Designing a minibinder against a Streptomyces PhzF family protein

The target is a Streptomyces protein of the PhzF family, a group named for an enzyme of phenazine biosynthesis. The sequence used here may be a single domain of it.

Target sequence: MTDYDVLRVFCAPNGGYGKELGVVREGARIPEAADRAALAAKLGFSETVFVDDPERGVIDIWTPSVRLPFAGHPCVGAGWLLDVPELVTPAGAVGVRLDGEFSWIEARAEWVPPRSLRQYATAREVEDLAVPPPGEWIYAWAWEDEAAGRVRARAFPGRGDGVEEDEATGAAALLLTESLGRALNITQGTGSQILTAPQPYGWVEIGGRVRLER

The binder is a 93-residue miniprotein that starts as: MSEEEKEFILEKLEEIRENFREDMNKLRDFVDERFMFIDEILQELKKSGGLDEDEVEEAEEELRELRMEVRRILYKIEREFNREIDELMEKVQ

Computed backbone of the complex, before any changes:
């Protein structure tokens, strides 16, 4: 029996919403990729993190079917759990910063797949969108309060595989932030919260509340 | 030690922790502002033709490494300080 933690990442201020993350703290006990793949598939979280070196922040990220070089909410959650100044991922070093209830990571647009960023006139329009037919990966967004940087967003992967909407998408929030060139406070999905801020040298911080579930 | 004396000492330890946290935040802000300023200079040199794209990329990588090293140092200082405060508070209880 492999022990693992379950975190919830990108929670609202009241602790609701967010995305689950499975974390196997002793990843070294499961060194083989095939065994990690099997466990990630069995656990069924959108991503599972295997920690290879907790002091250096070395992690391995899996969907139920494939290894990822980088993913947003896994790094936000792992950074919070491990309390290290950086994570080591195949994409590169991910800077980590904790400030009270928030865990922040640094990443680059080059590390994430392109997404179609679609702006709507109002937050109400975004909320009222029907799930589009399979096709492009769409990040639908609108200002709630442009002066304050508040955004309402919904994410539609478009794969036709039963995942019609993603509750919280750090990578898409990163791309939107790069595109707009300013800090954002994003409410996504049913109520998850993603904070972002541009950083020096072409980086973007992605921040979220994290809590331990079990 | 009396219950009143314990409570006084614990309050003082928490005050010291809070003051340290505030000072560390000020230091982090100062460091971030300096790196933001250096980034502005670097981008101006790129725009003016003073550095080409490869030179800018090389400088950005070096500055990121420096910034990460500073963050590692600050992390260690803060963690060690908090550990020592925790130990003192435990001894008072």
């Amino acid at each position: 029996m492999t022990d693992y933690d379950v975190l919830r990442v990108f929670c609202a201020p009241n602790g609701g919403y967010g995305k689950e993350l499975g974390v196997v703290r002793e990843g070294a006990r499961i060194p083989e990729a095939a065994d990690r793949a099997a466990l990630a598939a069995k656990l069924g979280f959108s991503e599972t993190v295997f920690v290879d070196d907790p002091e250096r922040g070395v992690i391995d990220i899996w969907t139920p079917s494939v290894r990822l070089p980088f993913a947003g909410h896994p790094c936000v959650g792992a950074g919070w759990l491990l309390d290290v100044p950086e994570l080591v991922t195949p994409a590169g070093a991910v800077g980590v910063r904790l400030d009270g209830e928030f865990s922040w990571i640094e990443a680059r647009a080059e590390w994430v797949p392109p997404r179609s960023l679609r702006q709507y006139a109002t937050a109400r329009e975004v909320e009222d969108l029907a799930v589009p037919p399979p096709g492009e990966w769409i990040y639908a967004w609108a200002w709630e309060d442009e002066a304050a940087g508040r955004v309402r967003a919904r994410a539609f992967p478009g794969r036709g595989d039963g995942v019609e909407e993603d509750e919280a998408t750090g990578a898409a929030a990163l791309l939107l932030t790069e595109s707009l060139g300013r800090a954002l406070n994003i409410t996504q999905g049913t109520g998850s919260q993603i904070l972002t801020a541009p950083q020096p040298y072409g980086w973007v911080e992605i921040g979220g509340r994290v809590r331990l579930e079990r | 030690m009396s219950e009143e004396e314990k409570e006084f000492i614990l309050e003082k330890l928490e005050e010291i922790r809070e003051n340290f946290r505030e000072d560390m935040n000020k230091l982090r802000d100062f460091v971030d502002e300096r790196f933001m300023f250096i980034d502005e200079i670097l981008q101006e040199l790129k725009k003016s033709g003073g550095l080409d794209e490869d030179e800018v990329e090389e400088a950005e990588e070096e500055l990121r490494e420096l910034r990460m090293e500073v963050r590692r140092i600050l992390y260690k200082i803060e963690r060690e300080f908090n550990r020592e405060i925790d130990e003192l508070m435990e001894k008072v209880q």

The site on the target combines strands and loops. The strands contribute Glu86, Gly95 through Asp99, Glu106, Gln199, Pro200, Trp203 and Glu205, while the loops add Asp83, Val84, Pro85, Gly100 and Tyr201. All structures and binding effects below are predictions from modelled complexes, not measurements.

Each mutant carries one replacement in the binder and is compared with the working design, meaning the best one so far.

1. We begin with Met36Gln, in the binder's first helix. The starting design has no reliable placement on the target, so Met36 has no contacts to describe. Predicted binding is diminished by the replacement. The mutant also lacks a credible pose, leaving no contacts to explain the drop, and methionine stays.

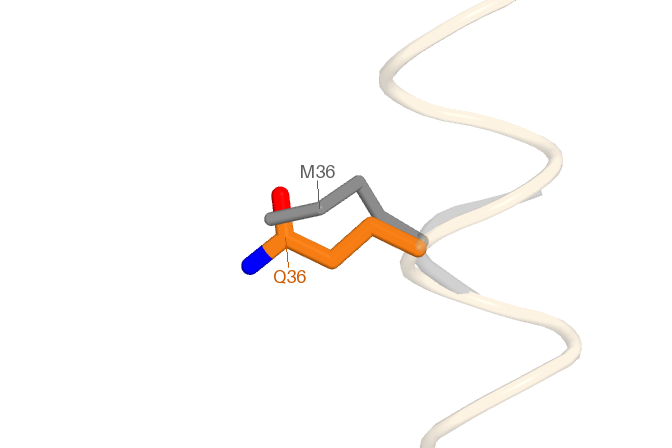
Met36Gln, with the old side chain in gray and the new one in orange; target residues are blue in these close-ups, though none is near enough to appear here. In every panel, a dashed line is a polar contact in that particular model; the discussion ignores those that don't recur across predictions.

2. Arg67Glu reverses a charge on the second helix, where the arginine likewise has no assignable partner. Here's the takeaway: predicted binding deteriorates. The model still cannot place the binder with confidence. An extra negative charge may be unwelcome at a site rich in acidic residues, but that is a guess. Arg67 is kept.

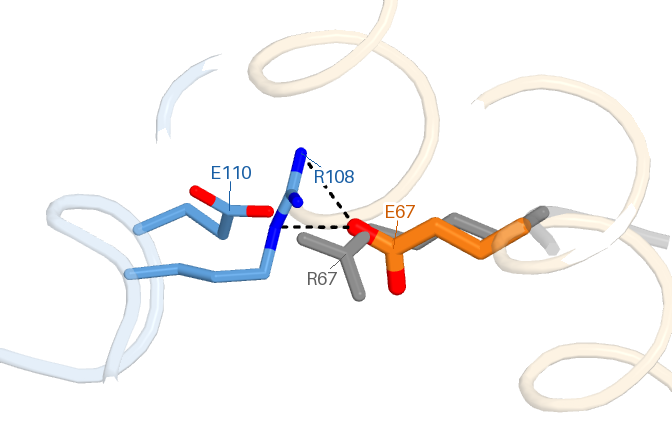
Arg67Glu, shown with target residues Arg108 and Glu110.

3. Tyr75Phe removes a hydroxyl group from a second-helix residue whose contacts are also undefined. Should it be adopted, the target is expected to be held more tightly. A credible pose now appears, with Phe75 resting against the target's Asp83, Val84, Pro85, Val96, Arg97 and Leu98. Much of this patch is nonpolar, so it plausibly welcomes a plain ring more than one whose hydroxyl needs water or a hydrogen-bond partner. This mutant becomes the working design.

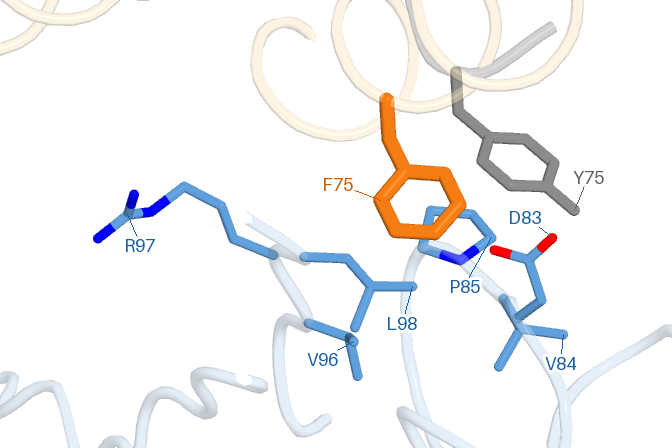
Tyr75Phe among target residues Asp83, Val84, Pro85, Val96, Arg97 and Leu98.

4. Here Asp39Phe is examined. Asp39, on the first helix, lies against the target's Tyr201 and hydrogen-bonds to its backbone. Predicted binding is greatly diminished. The binder no longer has a dependable pose. Phenylalanine cannot make that hydrogen bond, and its bulk may crowd a spot where the helix approaches the target's loop closely. Aspartate stays.

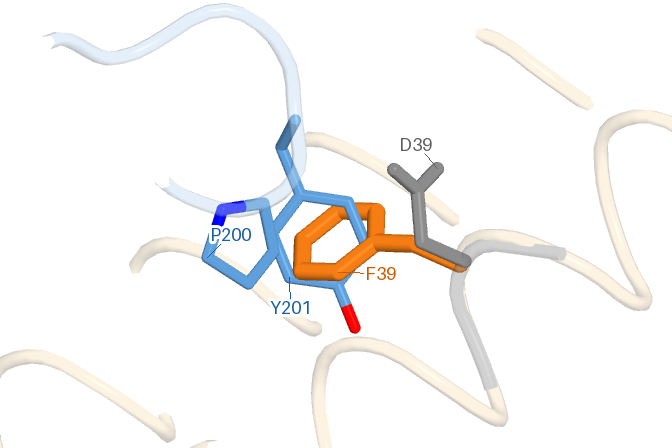
Asp39Phe beside target residues Pro200 and Tyr201.

5. Arg83Pro alters the binder's Arg83, late in the second helix, which forms a salt bridge with the target's Asp83 (the shared number is a coincidence). The upshot is that computed binding deteriorates. The mutant's placement becomes uncertain. Proline removes the positive charge and also tends to disrupt helices, and this mutant cannot separate the two effects. The working design is unchanged.

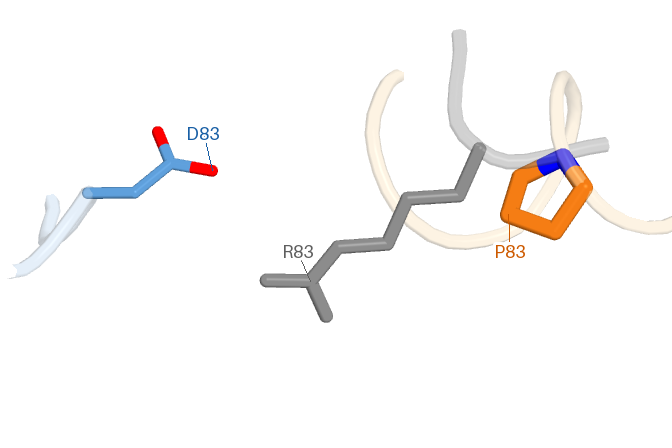
Arg83Pro in the binder, shown with the target's Asp83.

6. Arg72Val shortens a second-helix side chain that leans on the target's Pro85 and pairs with its Glu86. With this replacement, the target is predicted to be held more weakly. Val72 still touches Pro85, but the salt bridge is gone. The first helix changes its contacts too: the binder's Arg21 loses a salt bridge to target Asp99, and its Phe35 leaves target Pro200. Binder residues Asp39 and Glu60 gain contact with the target's Pro200 and Tyr201, respectively. With so much changing, the lost Glu86 pairing need not be the cause, and valine's poor fit to helices could contribute. Arg72 remains.

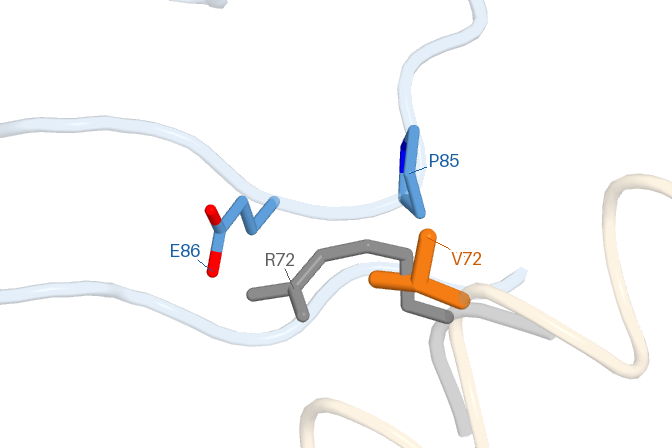
Arg72Val next to target residues Pro85 and Glu86.

7. Next comes Phe35His, on the first helix. Phe35 sits against the target's Pro200 and Tyr201, and its backbone hydrogen-bonds to that tyrosine. Modelled binding is enhanced by the replacement. His35 keeps these interactions and adds a side-chain hydrogen bond to Tyr201. Other binder residues also engage this region, with Asp39 meeting Pro200, and Leu42 and Glu60 meeting Tyr201. Meanwhile, the binder's Arg21 loses its salt bridge to target Asp99, and its Arg28 moves away from the similarly charged target Arg97. Histidine probably suits the spot because it offers both a flat ring and a polar partner for the tyrosine. His35 joins Phe75 in the working design.

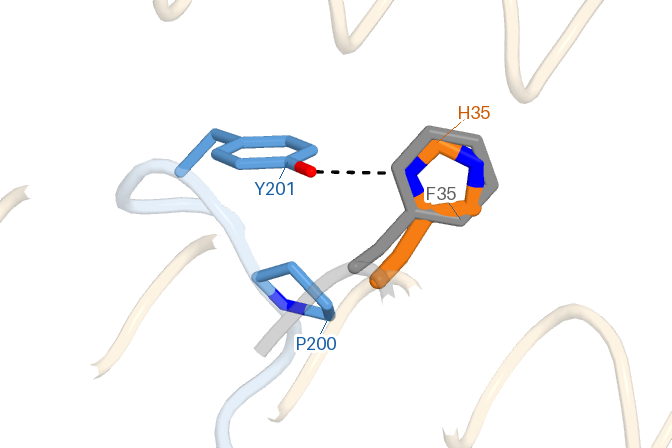
Phe35His with target residues Pro200 and Tyr201.

8. Arg64His replaces a second-helix arginine that forms a salt bridge with the target's Glu106 and lies against its Trp203. The takeaway is that predicted binding improves. His64 gives up the salt bridge, but stays against Trp203 and now hydrogen-bonds to it. Farther along the helix, the binder's Arg71 trades a hydrogen bond to the backbone of target Val96 for a salt bridge with target Glu205. The binder's Arg67 and Phe75 also settle against the target's Pro200 and Val96, respectively. The compact ring may match the tryptophan better while leaving the neighboring arginines room to reach their partners. His64 is carried forward.

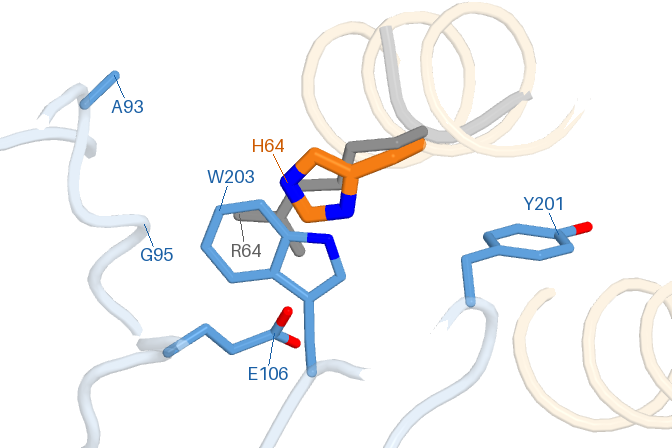
Arg64His with target residues Ala93, Gly95, Glu106, Tyr201 and Trp203.

9. Phe75Ile puts a branched aliphatic side chain in place of the ring that covers the target's Asp83 to Pro85 and Val96 to Leu98. Should it be adopted, a weaker hold on the target is expected. Ile75 reaches only Pro85, and the binder's Arg79 and Arg83 lose their packing and salt bridge, respectively, with target Asp83. Isoleucine seems too small to span the patch, which may let this end of the helix loosen. Phe75 stays.

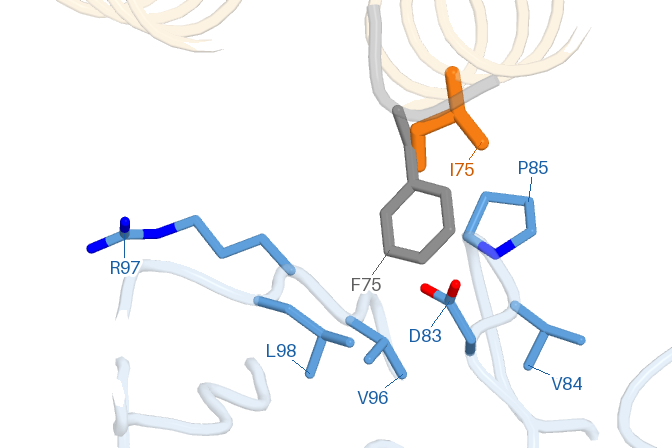
Phe75Ile among target residues Asp83, Val84, Pro85, Val96, Arg97 and Leu98.

10. Here Met36Phe is examined. In the working design, Met36 rests on the target's Pro200. Predicted binding is essentially unaffected. Phe36 keeps that contact and extends to target Gln199, without a clear benefit. Together with the earlier glutamine result, this suggests that the position prefers a nonpolar side chain but is flexible about shape, although glutamine was tried before there was a reliable pose. Methionine is retained.

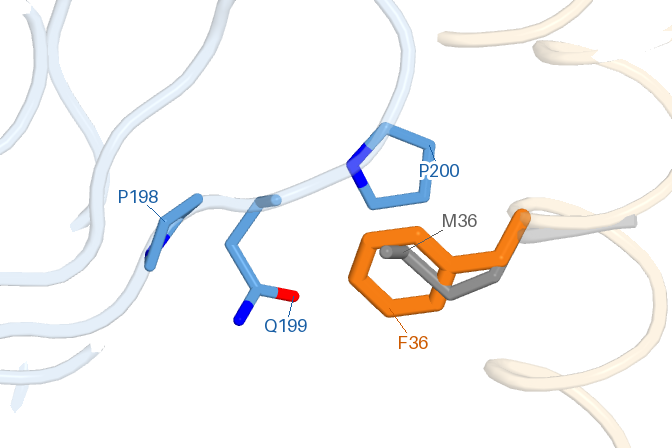
Met36Phe near target residues Pro198, Gln199 and Pro200.

11. Arg71Asp reverses a charge in the middle of the second helix. Arg71 forms salt bridges with the target's Glu106 and Glu205, while lying against the target's positively charged Arg97. The verdict is that computed binding deteriorates sharply. No trustworthy pose survives. Aspartate might have seemed a good partner for Arg97, but it abandons the salt bridges and brings negative charge toward the glutamates, which probably matters far more. Arginine is kept.

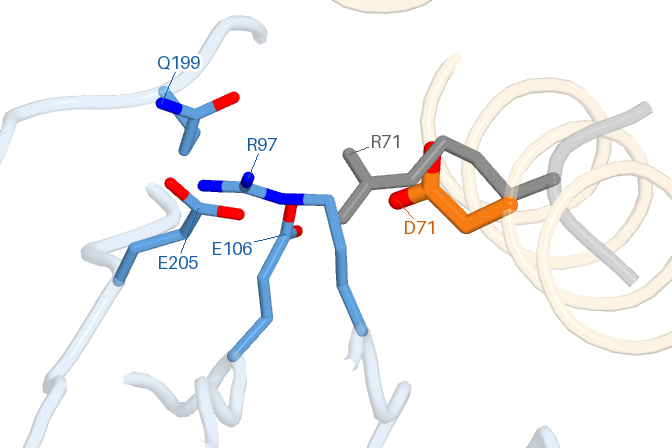
Arg71Asp with target residues Arg97, Glu106, Gln199 and Glu205.

12. Arg71Phe exchanges the same arginine, with its links to target Glu106 and Glu205 and its contact with target Arg97, for an uncharged ring. If it is adopted, the target is predicted to be held much more weakly. Phe71 finds no lasting contact and the binder shifts. Its Leu42 leaves target Tyr201, and its Phe75 loses target Val96 and Arg97. Since a neutral side chain fares badly as well as an acidic one, the long reach and positive charge of arginine appear to hold the helix in position. Arg71 stays.

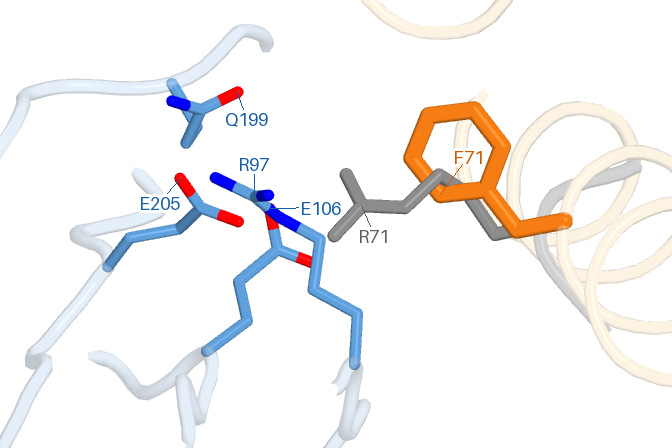
Arg71Phe with target residues Arg97, Glu106, Gln199 and Glu205.

13. Now consider Phe75Leu, another replacement of the ring that bridges the target's Asp83 to Pro85 loop and Val96 to Leu98 strand. Modelled binding is diminished by it. Like isoleucine, leucine touches only Pro85, and the salt bridge from binder Arg83 to target Asp83 disappears. Leucine is comfortable in helices, so the likelier problem for both is insufficient coverage of the patch. The working design keeps phenylalanine.

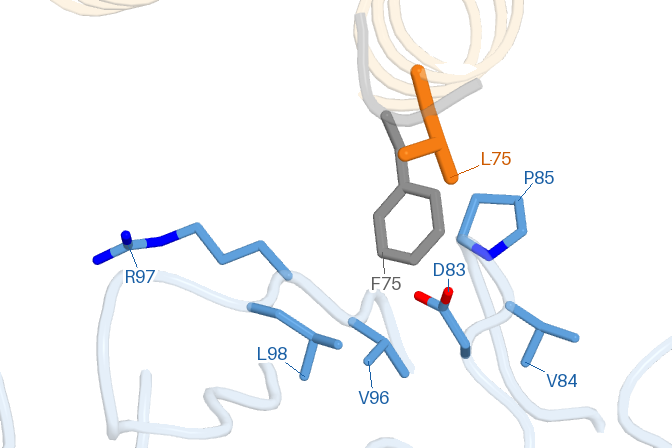
Phe75Leu among target residues Asp83, Val84, Pro85, Val96, Arg97 and Leu98.

14. Arg67Leu changes a residue that now forms a salt bridge with the target's Glu106, hydrogen-bonds to its Gln199 and lies against its Pro200. Here's the takeaway: predicted binding deteriorates steeply. The model can no longer settle on a pose. Leucine could in principle pack against proline, but it offers nothing to the glutamate or glutamine. A need for positive charge here would also fit the earlier Arg67Glu result. Arg67 is retained.

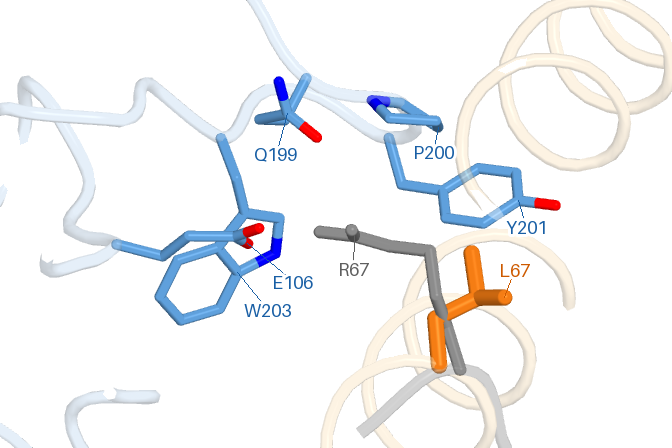
Arg67Leu with target residues Glu106, Gln199, Pro200, Tyr201 and Trp203.

15. Arg72Gly removes the side chain that rests on the target's Pro85 and Glu86 and forms a salt bridge with the latter. Should it be adopted, the target is expected to be held about equally tightly. Gly72 only grazes Pro85, and the binder's Phe75 loses contact with target Arg97. The Glu86 salt bridge therefore looks dispensable in this design. The contacts do not explain why glycine is tolerated when valine was not, though valine was tried in an earlier working design. With no clear gain, Arg72 stays.

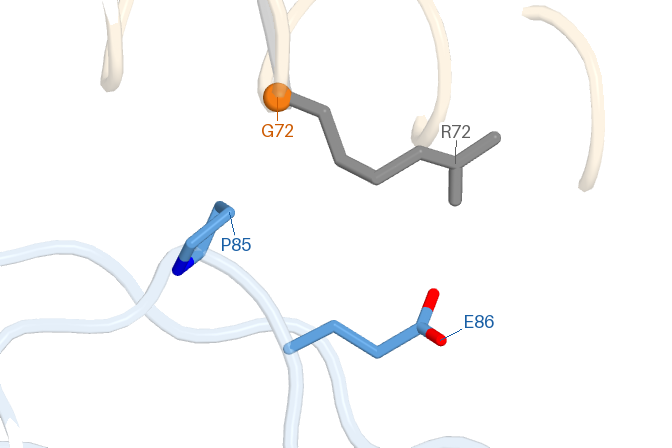
Arg72Gly next to target residues Pro85 and Glu86.

16. Here Arg67Phe is examined, putting an aromatic ring where arginine engages the target's Glu106, Gln199 and Pro200. Predicted binding is greatly diminished. Again the binder has no convincing placement. Neither an acidic, an aliphatic nor an aromatic side chain substitutes for Arg67, which suggests that its charge and hydrogen bonding are what count. The working design stands.

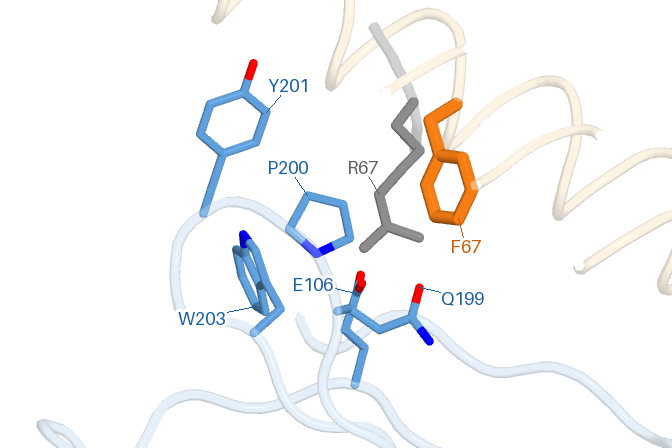
Arg67Phe with target residues Glu106, Gln199, Pro200, Tyr201 and Trp203.

The best design overall is mutant 8, which carries Phe35His + Arg64His + Tyr75Phe. Its predicted binding is far better than that of the starting design, and its interface is modelled with confidence.

Final sequence: MSEEEKEFILEKLEEIRENFREDMNKLRDFVDERHMFIDEILQELKKSGGLDEDEVEEAEEELHELRMEVRRILFKIEREFNREIDELMEKVQ

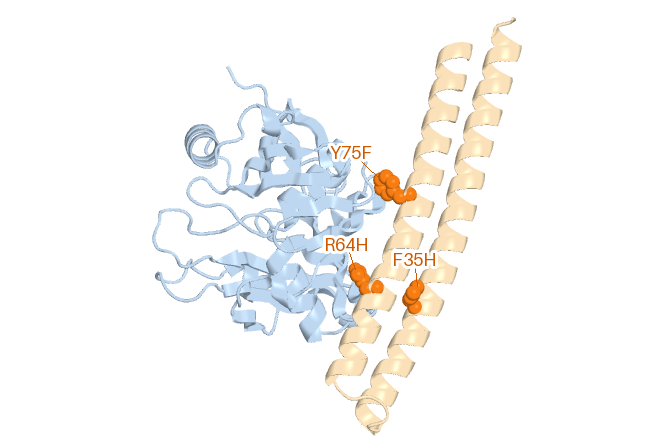
The whole final complex, with the target in pale blue, the binder in pale orange and the side chains that differ from the start as orange spheres.

So what does this target want? Along the binder's second helix, the predictions favor long, positively charged side chains at positions 67 and 71, facing the target's Glu106, Gln199 and Glu205. Arg71 is preferred even with the target's Arg97 close by. Position 75 favors phenylalanine, broad enough to cover the patch around target Pro85 and Val96 and free of tyrosine's hydroxyl. Position 64 favors histidine against target Trp203, and Arg83 is worth keeping opposite target Asp83.

On the first helix, the predictions favor histidine at 35 and aspartate at 39, both hydrogen-bonding to the target's Tyr201. Binder residues Ile38 and Leu42, with Glu60 and Leu63 from the second helix, also surround that tyrosine, though they were not varied. There is some freedom at 36, where methionine and phenylalanine perform alike, and at 72, where glycine matches arginine.

The predictions argue against acidic or hydrophobic replacements at 67 and 71, a bulky ring at 39, smaller aliphatic side chains at 75 and proline at 83, and more tentatively against glutamine at 36 and valine at 72.